User: The target is the cyclophilin TM1367-like domain-containing protein from an unclassified euryarchaeote, and the binder is an antibody Fv, with heavy chain HC and light chain LC, each numbered sequentially along the chain shown.
Target sequence: MRSEEMAHVRISFRDGPQVTVEIRDEKTASVRALVDKLPFKSKAQTWGDEVYFSVPFHAPREQDSRMEMEVGEVAFWPDGDAIALFFGPTPISEGLAPMAFSPCNILGRVVGNPAVLKQVKPGTPLEVTRA
Starting binder: VH: EVQLQQSGAELVKPGASVKLSCTASGFTISRSLLHWVKQRPEQGLEWIGRIYVPISDTKYDPKFQGKATITADTSSNTAYLQLSSLTSEDTAVYYCARFGASNYWGQGTTLTVSS VL: DIVLTQSQKFMSTSVGDRVSVTCKASQNEKSVIAWYQQKPGQSPKALIYSTDWRLSGVPDRFTGSGSGTDFTLTISNVQSEDLAEYFCQQLSPDFSTFGGGTKLEIK

Here is the predicted structure of the unmutated complex.
């Protein structure tokens, strides 16, 4: 019985934080694509108060996709085939709330304090695993 | 309510430099990306470059490397485009812009380079 | 780098018609495709962002579509005020380029 394992994902940054993501309950195309490809490695990029990284899957834009995000949200970015973790304003935010570059599919939320993501530097190797 | 107000038309001689301005209202450029675009008569739009203001990070199309310099002054909420060693090929309308779902363009500044 | 090609420089149509403006990217890049309208004497105005996301205030007769390297702006029920030049744009955080434009004339 492994159903509880699919509710959480771990993102481990080399020489940096280890972040747990609580995956949304809905089995959207993005959630299923993520789970099917675990585990995998990538490299971090930053964009304002956003950390993102390429993923080995694609999913189409979903009906509840949006650009306006909340601090702590984790999303899949169809235009860039990437996962993004939002922890504050991005370069196109109009205020203090995160704004995605283009519509993203919601995957879940960071467990705990997403501000630890401020430590992540561009190019940092990372691994995404089942938690 | 968001506006990008650009400086007025310029008439300059070949070989000179010019500095065009773009002042934002309704948002602060201190957290923003701002772009510059060139449009010559009967020609398309050419992306010049952009600045990410919080860290003064600039990127340019290779065609404008060495020609254009993009800067910003957060205290006046104003971005600038400096063009050097002007030639007749620099005669154009220049736009500042914010791209994305919140997409805004300035009214354009006409630059004429003439002897 | 990506080159955007709008193969039709000029198009002519009539009020009530349906017209499609095409844009072909030289390669499939992870980036945003946007569409702009520029009326004579005015600044460009964004219509579509991220392939098919119609921006606020844009009439629903404007529709974006495409995938891979092939993108289309469709104008259904063309109106006289749609007389303009239409540009596609590729946009990433660090770079952008525009198509050469398509001038739409209304007979």
């Amino acid at each position: 019985m492994r159903s509880e394992e699919m509710a959480h994902v771990r993102i481990s940054f080399r020489d940096g934080p280890q972040v747990t993501v609580e995956i949304r309950d809905e089995k959207t195309a993005s959630v299923r694509a993520l789970v099917d490809k675990l585990p995998f490695k990538s490299k971090a990029q930053t964009w304002g108060d956003e950390v993102y990284f390429s993923v080995p899957f694609h999913a189409p834009r979903e009906q509840d996709s949006r650009m306006e995000m909340e601090v702590g949200e984790v999303a899949f970015w169809p235009d860039g085939d990437a996962i993004a973790l939002f922890f504050g304003p991005t370069p196109i935010s109009e205020g203090l709330a995160p704004m995605a570059f283009s519509p993203c599919n919601i995957l879940g939320r960071v467990v705990g304090n997403p501000a630890v993501l401020k430590q992540v530097k561009p190019g940092t190797p990372l691994e995404v695993t089942r938690a | 309510e968001v506006q990008l107000q650009q400086s007025g038309a310029e008439l300059v001689k070949p070989g000179a430099s010019v500095k065009l301005s773009c002042t934002a209202s309704g948002f602060t450029i201190s957290r923003s990306l701002l772009h510059w675009v060139k449009q010559r008569p009967e020609q398309g739009l050419e992306w010049i470059g952009r600045i990410y203001v919080p860290i003064s990070d600039t990127k340019y199309d290779p065609k404008f490397q060495g020609k254009a310099t993009i800067t910003a002054d957060t205290s006046s909420n104003t971005a600038y485009l400096q063009l050097s060693s002007l030639t007749s090929e620099d005669t154009a309308v220049y736009y500042c812009a914010r791209f994305g779902a919140s997409n805004y363009w300035g009214q354009g500044t006409t630059l004429t380079v003439s002897s | 780098d990506i080159v955007l090609t709008q193969s039709q420089k000029f198009m002519s149509t009539s009020v009530g018609d349906r017209v499609s403006v095409t844009c072909k990217a030289s390669q499939n890049e992870k980036s945003v495709i946007a569409w702009y309208q520029q009326k004579p004497g005015q600044s460009p105005k964004a219509l579509i962002y991220s392939t098919d996301w119609r921006l606020s205030g844009v009439p629903d007769r404007f529709t974006g579509s495409g995938s891979g390297t092939d993108f289309t702006l469709t104008i259904s029920n063309v109106q006289s005020e749609d007389l303009a030049e239409y540009f596609c744009q590729q946009l990433s955080p660090d770079f952008s380029t525009f198509g050469g434009g398509t001038k739409l004339e209304i007979k």
Every structure and every binding effect discussed here is a computational prediction; none has been measured in a laboratory.
For the first trial, if we make the paired substitution HC Gly100 to Ser and HC Tyr104 to Arg, do we lose predicted affinity?

Reply: No, we gain it, and by a large predicted margin, so this pair becomes the incumbent. Both residues sit in CDR-H3. Gly100 makes no steady contact with the target, while Ser100 rests against target Ile92. Tyr104 only grazes target Glu94, whereas Arg104 forms a salt bridge with it. HC Val2 and HC Phe27 also settle against Glu94, and HC Arg31 against target Pro89, although HC Ser102 gives up its hydrogen bond to Glu94. A positive side chain facing a negative one probably contributes, but the two substitutions arrive together, so this trial can't divide the credit.

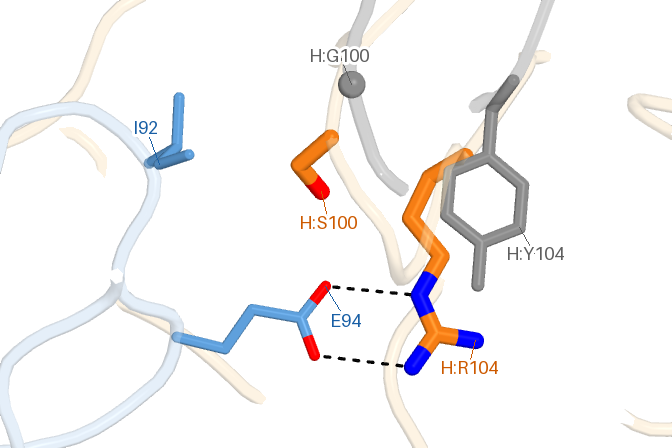
HC Tyr104 to Arg and HC Gly100 to Ser beside target residues Ile92 and Glu94, with the old side chains in gray, the new ones in orange and the target in blue. Only one of the repeated predictions is pictured each time, with dashes for its possible hydrogen bonds; the text goes by what most predictions agree on, which may be fewer bonds.

User: Which direction does predicted binding move with HC Ser32 to Gly in CDR-H1 together with LC Leu91 to Tyr in CDR-L3?

Reply: Downward, so the incumbent stays. HC Ser32 lies at the margin of the interface, lightly touching target Pro91 and Ser93; Gly32 keeps only the light touch on Pro91. LC Leu91 lies against target Phe101, and Tyr91 does too. Losses appear elsewhere: HC Val2 leaves Glu94, HC Arg98 leaves Ile92, and LC Lys30 leaves target Gly80. The direct contacts at the two changed positions don't explain the decline, and the pair can't show which substitution is responsible.

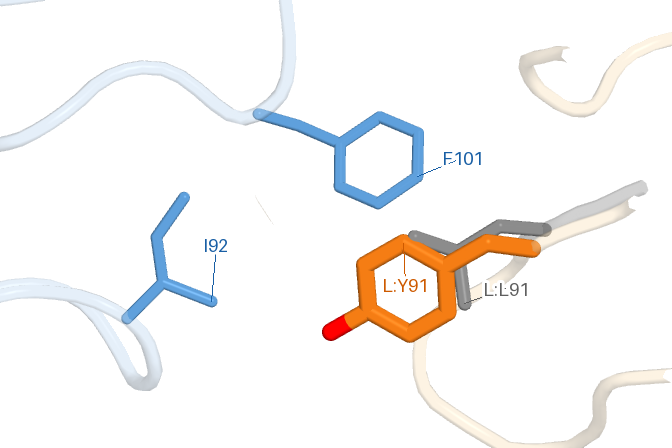
LC Leu91 to Tyr, with target residues Ile92 and Phe101.

User: Is this binder predicted to be a worse binder after LC Val32 to Ser than the incumbent is?

Reply: Yes, it is predicted to bind much worse, and the substitution is not kept. Val32, in CDR-L1, rests against target Phe101. Ser32 makes no steady contact with the target, and neighbouring LC Lys30 loses its contact with Gly80. The likely reason is that serine is smaller and more polar than valine, so it offers little to an aromatic neighbour. Since this is a single substitution, the predicted loss belongs to position 32.

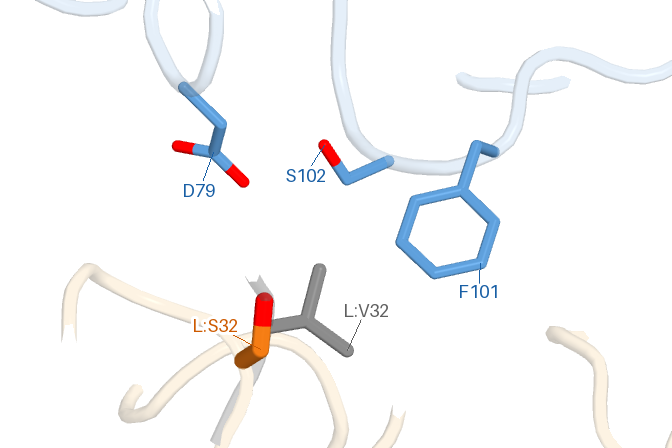
LC Val32 to Ser, with target residues Asp79, Phe101 and Ser102.

User: I would be grateful to learn whether the variant with LC Val32 to Trp and LC Tyr49 to Leu is expected to keep, gain or lose binding to the target.

Reply: It is likely to lose binding, so the incumbent is unchanged. Trp32 exchanges the Phe101 contact for target Trp77 and Asp79. Tyr49, a framework residue, touches target Met67 and Ser102 and hydrogen-bonds to the backbone of Phe101; Leu49 retains only Met67. Around them, HC Ser100 and HC Ser102 gain hydrogen bonds to the backbones of Phe101 and Ile92 respectively, and HC Ala101 reaches target Met99, but Ser100 no longer rests against Ile92. One plausible cost is that leucine's side chain can't hydrogen-bond as tyrosine's can. The share owed to Trp32 remains unknown.

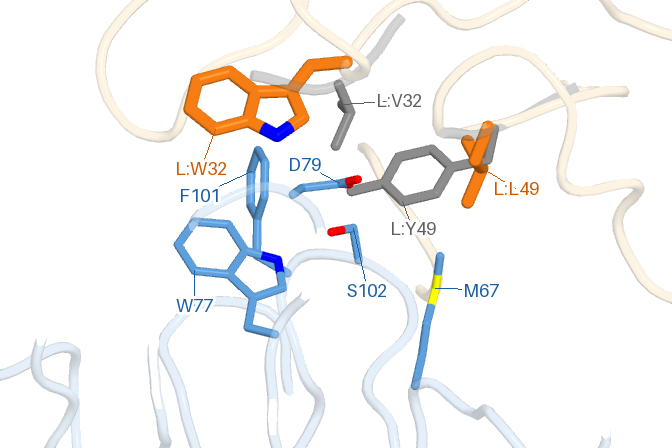
LC Val32 to Trp and LC Tyr49 to Leu, with target residues Met67, Trp77, Asp79, Phe101 and Ser102.

User: Would HC Ser100 to Asn help or hurt the predicted interaction with the target?

Reply: Hurt, according to the prediction, and Ser100 stays. This is a puzzling result, because the listed contacts improve. Ser100 rests against Ile92; Asn100 does the same, adds a hydrogen bond to the Ile92 backbone and reaches Met99. Nothing else in the contacts accounts for the decline. The lesson is a modest one: a larger polar side chain can collect more contacts here and still be predicted to bind less well.

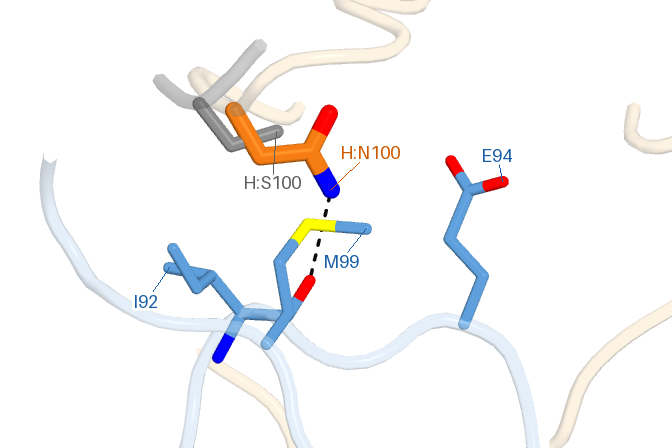
HC Ser100 to Asn, with target residues Ile92, Glu94 and Met99.

User: If we make HC Ser102 to Asp and LC Asp52 to Glu together, do we lose predicted affinity?

Reply: Yes, predicted affinity falls a long way, and neither substitution is carried forward. HC Ser102, in CDR-H3, sits at the edge of Glu94. Asp102 presses against that residue and brings a second negative charge close to it. In CDR-L2, LC Asp52 has a salt bridge with target Arg61, and Glu52 preserves it. HC Arg98 gains a salt bridge with Glu94 but leaves Ile92, while HC Phe27 leaves Glu94. Repulsion between like charges at position 102 is a reasonable suspect, though the paired design leaves the effect of Glu52 unresolved.

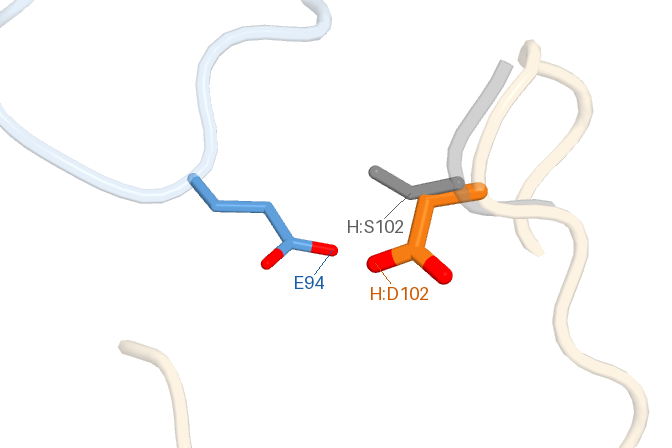
HC Ser102 to Asp, with target residue Glu94.

User: Which direction does predicted binding move with HC Arg104 to Asn?

Reply: Downward, and steeply, so Arg104 remains in the incumbent. Arg104 holds the salt bridge with Glu94; Asn104 has no steady contact with the target. HC Ser102 recovers a hydrogen bond to Glu94, but HC Val2 and HC Phe27 move off that residue and HC Arg98 moves off Ile92. Asparagine carries no charge, so it can't replace the salt bridge, which probably explains much of the loss. As a lone substitution, this ties a large predicted effect to Arg104 itself.

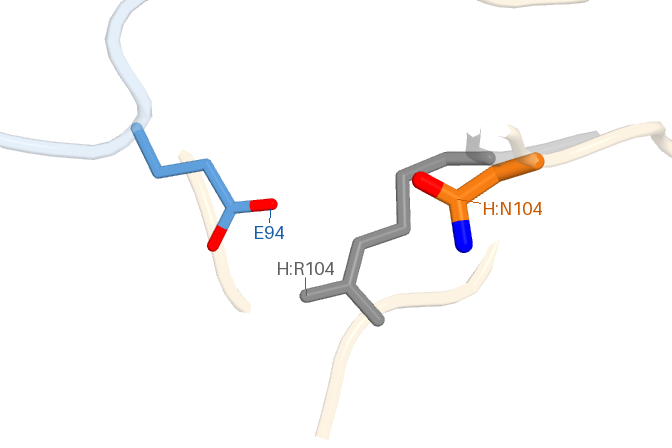
HC Arg104 to Asn, with target residue Glu94.

User: Is this binder predicted to be a worse binder after LC Tyr49 to Trp than the incumbent is?

Reply: No, it is predicted to bind better, and Trp49 enters the incumbent. Like Tyr49, Trp49 hydrogen-bonds to the backbone of Phe101 and lies against Ser102, though it gives up Met67. On the heavy chain, HC Leu33 reaches target Trp47, and HC Arg98 gains a salt bridge with Glu94 while exchanging its hydrogen bond to the Ile92 backbone for one to that of Pro91. Tryptophan probably suits the site because it is a large aromatic residue that can still hydrogen-bond.

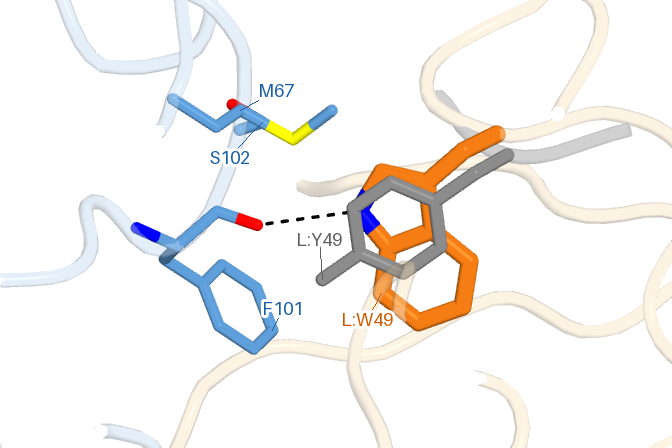
LC Tyr49 to Trp, with target residues Met67, Phe101 and Ser102.

User: I would be grateful to learn whether the variant with HC Arg98 to Asn and HC Ser100 to Asp is expected to keep, gain or lose binding to the target.

Reply: It is likely to lose binding, and heavily, so both residues are retained. In the incumbent, Arg98 is a hub of CDR-H3: it hydrogen-bonds to the backbones of Pro91 and Ser93, lies against Ile92 and pairs with Glu94. Asn98 makes no steady contact at all. Asp100 still rests against Ile92, as Ser100 does. HC Val2 and HC Phe27 also leave Glu94, and HC Arg31 leaves Pro89. Asparagine is shorter and uncharged, which may explain the vanished contacts at 98, but Asp100 could share the blame.

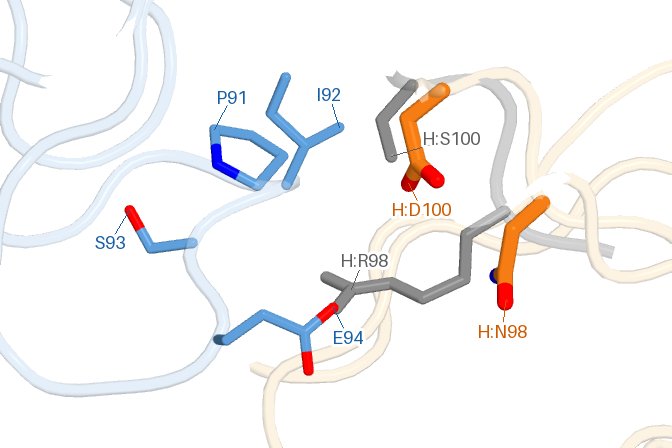
HC Arg98 to Asn and HC Ser100 to Asp, with target residues Pro91, Ile92, Ser93 and Glu94.

User: Would LC Asp52 to Ile help or hurt the predicted interaction with the target?

Reply: Hurt, and the predicted loss is large, so Asp52 stays. Asp52 forms a salt bridge with Arg61. Ile52 still lies against Arg61, but without a charge to pair with it. HC Arg98 gains a hydrogen bond to the Ile92 backbone and loses its salt bridge with Glu94, while LC Trp49 gains contact with Phe101. The missing negative charge is the likeliest cause: touching the arginine doesn't appear to be enough.

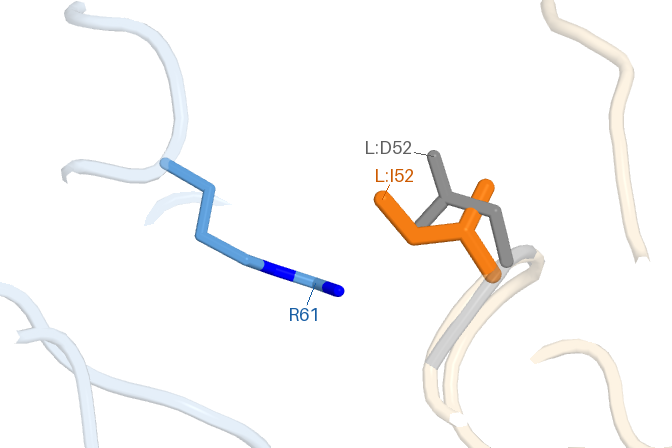
LC Asp52 to Ile, with target residue Arg61.

User: If we make HC Ser102 to Gly and LC Pro93 to Val together, do we lose predicted affinity?

Reply: Yes, predicted affinity falls, and the incumbent holds. HC Ser102 has a slight contact with Glu94, and Gly102, with no side chain beyond hydrogen, has none. In CDR-L3, LC Pro93 rests against Trp47 and Phe101, and Val93 keeps both neighbours. The only listed loss is therefore the slight one at 102, which is thin evidence for a cause. The trial doesn't separate the two substitutions.

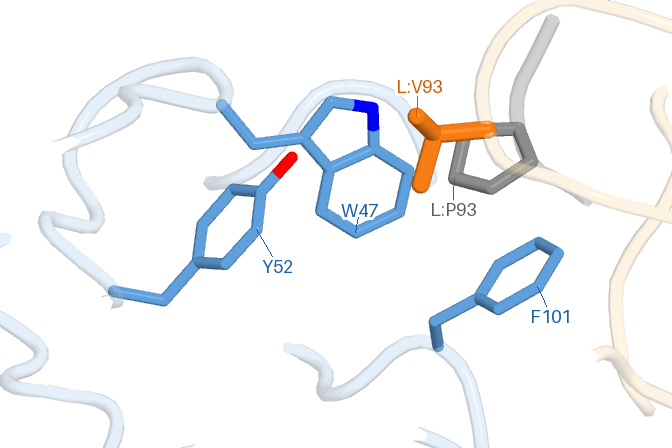
LC Pro93 to Val, with target residues Trp47, Tyr52 and Phe101.

User: Which direction does predicted binding move with HC Arg98 to Lys and LC Ser92 to Tyr?

Reply: Nowhere; it is predicted to stay about flat, and the incumbent is kept. Lys98 hydrogen-bonds to the backbones of Ile92 and Ser93 and still lies against Ile92, but it lacks Arg98's bond to the Pro91 backbone and its salt bridge with Glu94. LC Ser92, in CDR-L3, has a marginal contact with Phe101, and Tyr92 adds little to it. LC Val32 gains Asp79, while HC Leu33 loses Trp47. Lysine is also long and positively charged, which may be why much of the role at 98 survives, although an offsetting effect from Tyr92 can't be excluded.

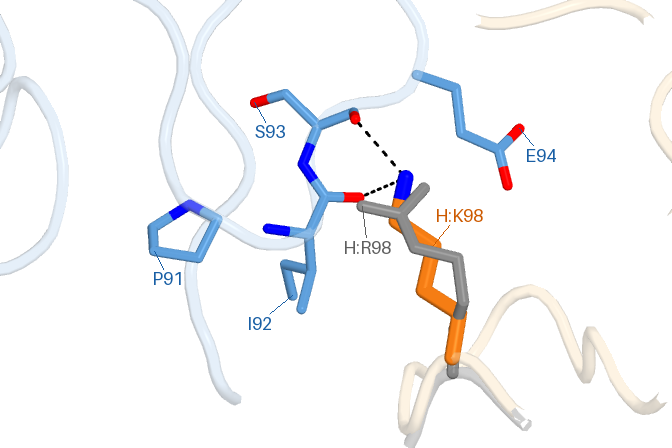
HC Arg98 to Lys, with target residues Pro91, Ile92, Ser93 and Glu94.

User: Is this binder predicted to be a worse binder after LC Ser31 to Lys and LC Pro93 to Glu than the incumbent is?

Reply: No, it is predicted to bind about the same, so nothing is carried forward. LC Ser31, in CDR-L1, lies at the fringe near Asp79, and Lys31 makes an equally faint contact. Glu93 keeps Trp47, drops Phe101 and gains a hydrogen bond to the target's own Tyr52. Elsewhere, HC Arg98 trades its salt bridge with Glu94 for a hydrogen bond to the Ile92 backbone, and LC Val32 gains Asp79. These gains and losses may roughly cancel.

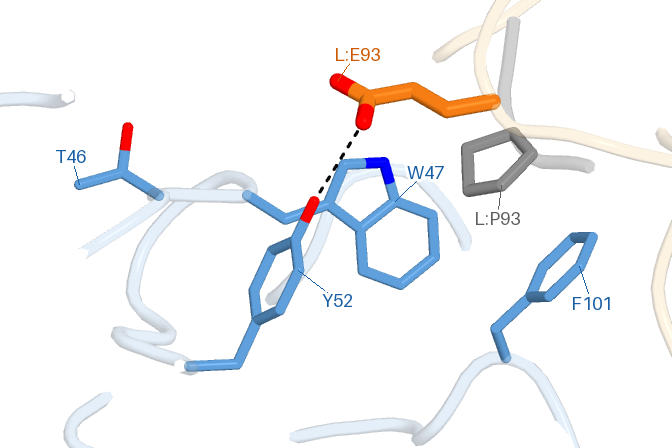
LC Pro93 to Glu, with target residues Thr46, Trp47, Tyr52 and Phe101.

User: I would be grateful to learn whether the variant with HC Tyr52 to Phe and HC Ser100 to Gly is expected to keep, gain or lose binding to the target.

Reply: It is likely to lose binding, and the incumbent stands. HC Tyr52, in CDR-H2, rests against Pro91, and Phe52 does likewise. Ser100 lies against Ile92, but Gly100 has only a trace of that contact. LC Trp49 gains Met67 and Phe101, and HC Arg98 moves a hydrogen bond from the Pro91 backbone to that of Ile92. Glycine's missing side chain is a possible reason for the decline, but the loss of tyrosine's hydroxyl at 52 may matter too.

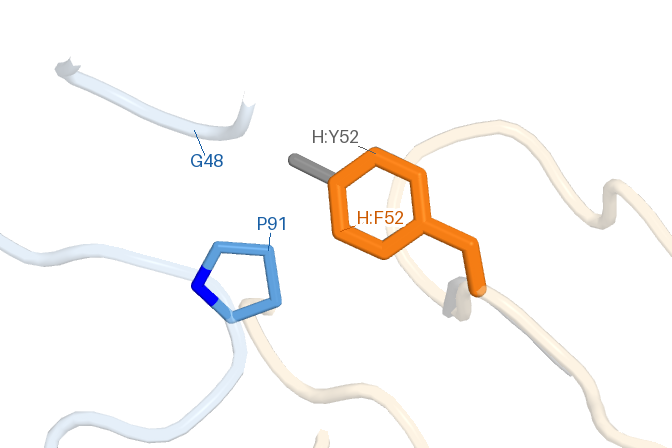
HC Tyr52 to Phe, with target residues Gly48 and Pro91.

User: Would HC Ser102 to Asn together with LC Val32 to Ile help or hurt the predicted interaction with the target?

Reply: Help: predicted binding improves, and the pair joins the incumbent. HC Ser102 only skims Glu94, while Asn102 lies firmly against it. LC Val32 touches Phe101, and Ile32 touches both Phe101 and Asp79. LC Trp49 also regains Met67. There are costs: HC Arg98 exchanges its salt bridge with Glu94 for a hydrogen bond to the Ile92 backbone, and LC Lys30 loses a salt bridge with target Asp81. Both new side chains are larger than the old, which plausibly helps them reach the target, but their separate contributions are unknown.

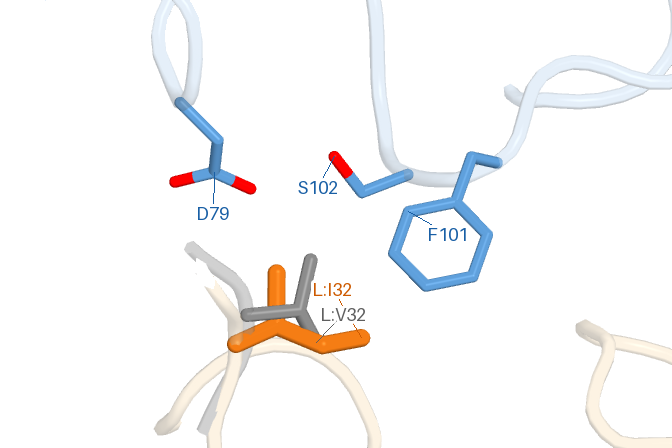
LC Val32 to Ile, with target residues Asp79, Phe101 and Ser102.

User: Which design is the overall best, and what does this target want from a binder?

Reply: The best is the incumbent after that pair. It differs from the start by HC Gly100 to Ser, HC Ser102 to Asn, HC Tyr104 to Arg, LC Val32 to Ile and LC Tyr49 to Trp, and its predicted binding is far better than the starting design's.
Final binder: VH: EVQLQQSGAELVKPGASVKLSCTASGFTISRSLLHWVKQRPEQGLEWIGRIYVPISDTKYDPKFQGKATITADTSSNTAYLQLSSLTSEDTAVYYCARFSANNRWGQGTTLTVSS VL: DIVLTQSQKFMSTSVGDRVSVTCKASQNEKSIIAWYQQKPGQSPKALIWSTDWRLSGVPDRFTGSGSGTDFTLTISNVQSEDLAEYFCQQLSPDFSTFGGGTKLEIK

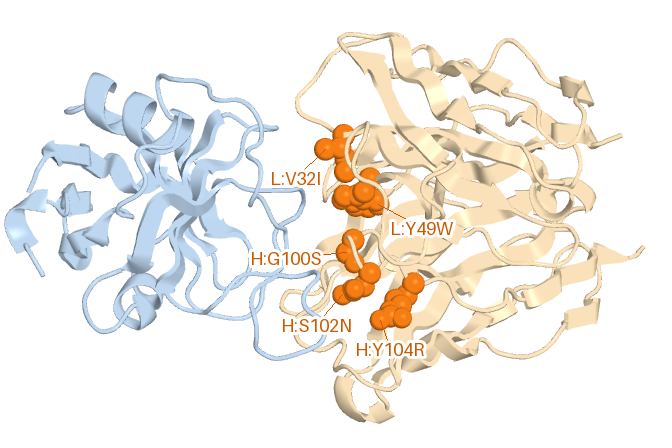
The whole final complex, with the target in pale blue, the binder in pale orange and the side chains that differ from the start as orange spheres.

The predictions favor matching charge at two places above all. Position HC 104 wants a positive side chain for target Glu94, and Arg104 to Asn alone is costly. Position LC 52 wants a negative one for target Arg61: Ile fails badly there, while Glu keeps the salt bridge but is tested only beside a suspect partner.

HC 98 appears to need a long, positive side chain reaching the Pro91 to Glu94 stretch. Lys roughly holds binding and Asn accompanies a large loss, though both come in pairs. Near Glu94, HC 102 seems to favor uncharged Asn; Asp is best avoided, and Gly also appears in a weaker pair. At HC 100, small Ser is the safest choice: Asn alone is worse, and Asp and Gly occur only in losing pairs after Ser is in place.

On the light chain, position 49 favors a large aromatic that can hydrogen-bond, with Trp ahead of Tyr. Position 32 wants a mid-sized nonpolar side chain against Phe101: Ser is clearly poor, Ile belongs to a winning pair, and Trp to a losing one. LC 93 looks more tolerant, since Glu appears in a pair that holds steady, although Val appears in one that declines.

Finally, a longer list of contacts is not a promise of better predicted binding, as Asn at HC 100 shows.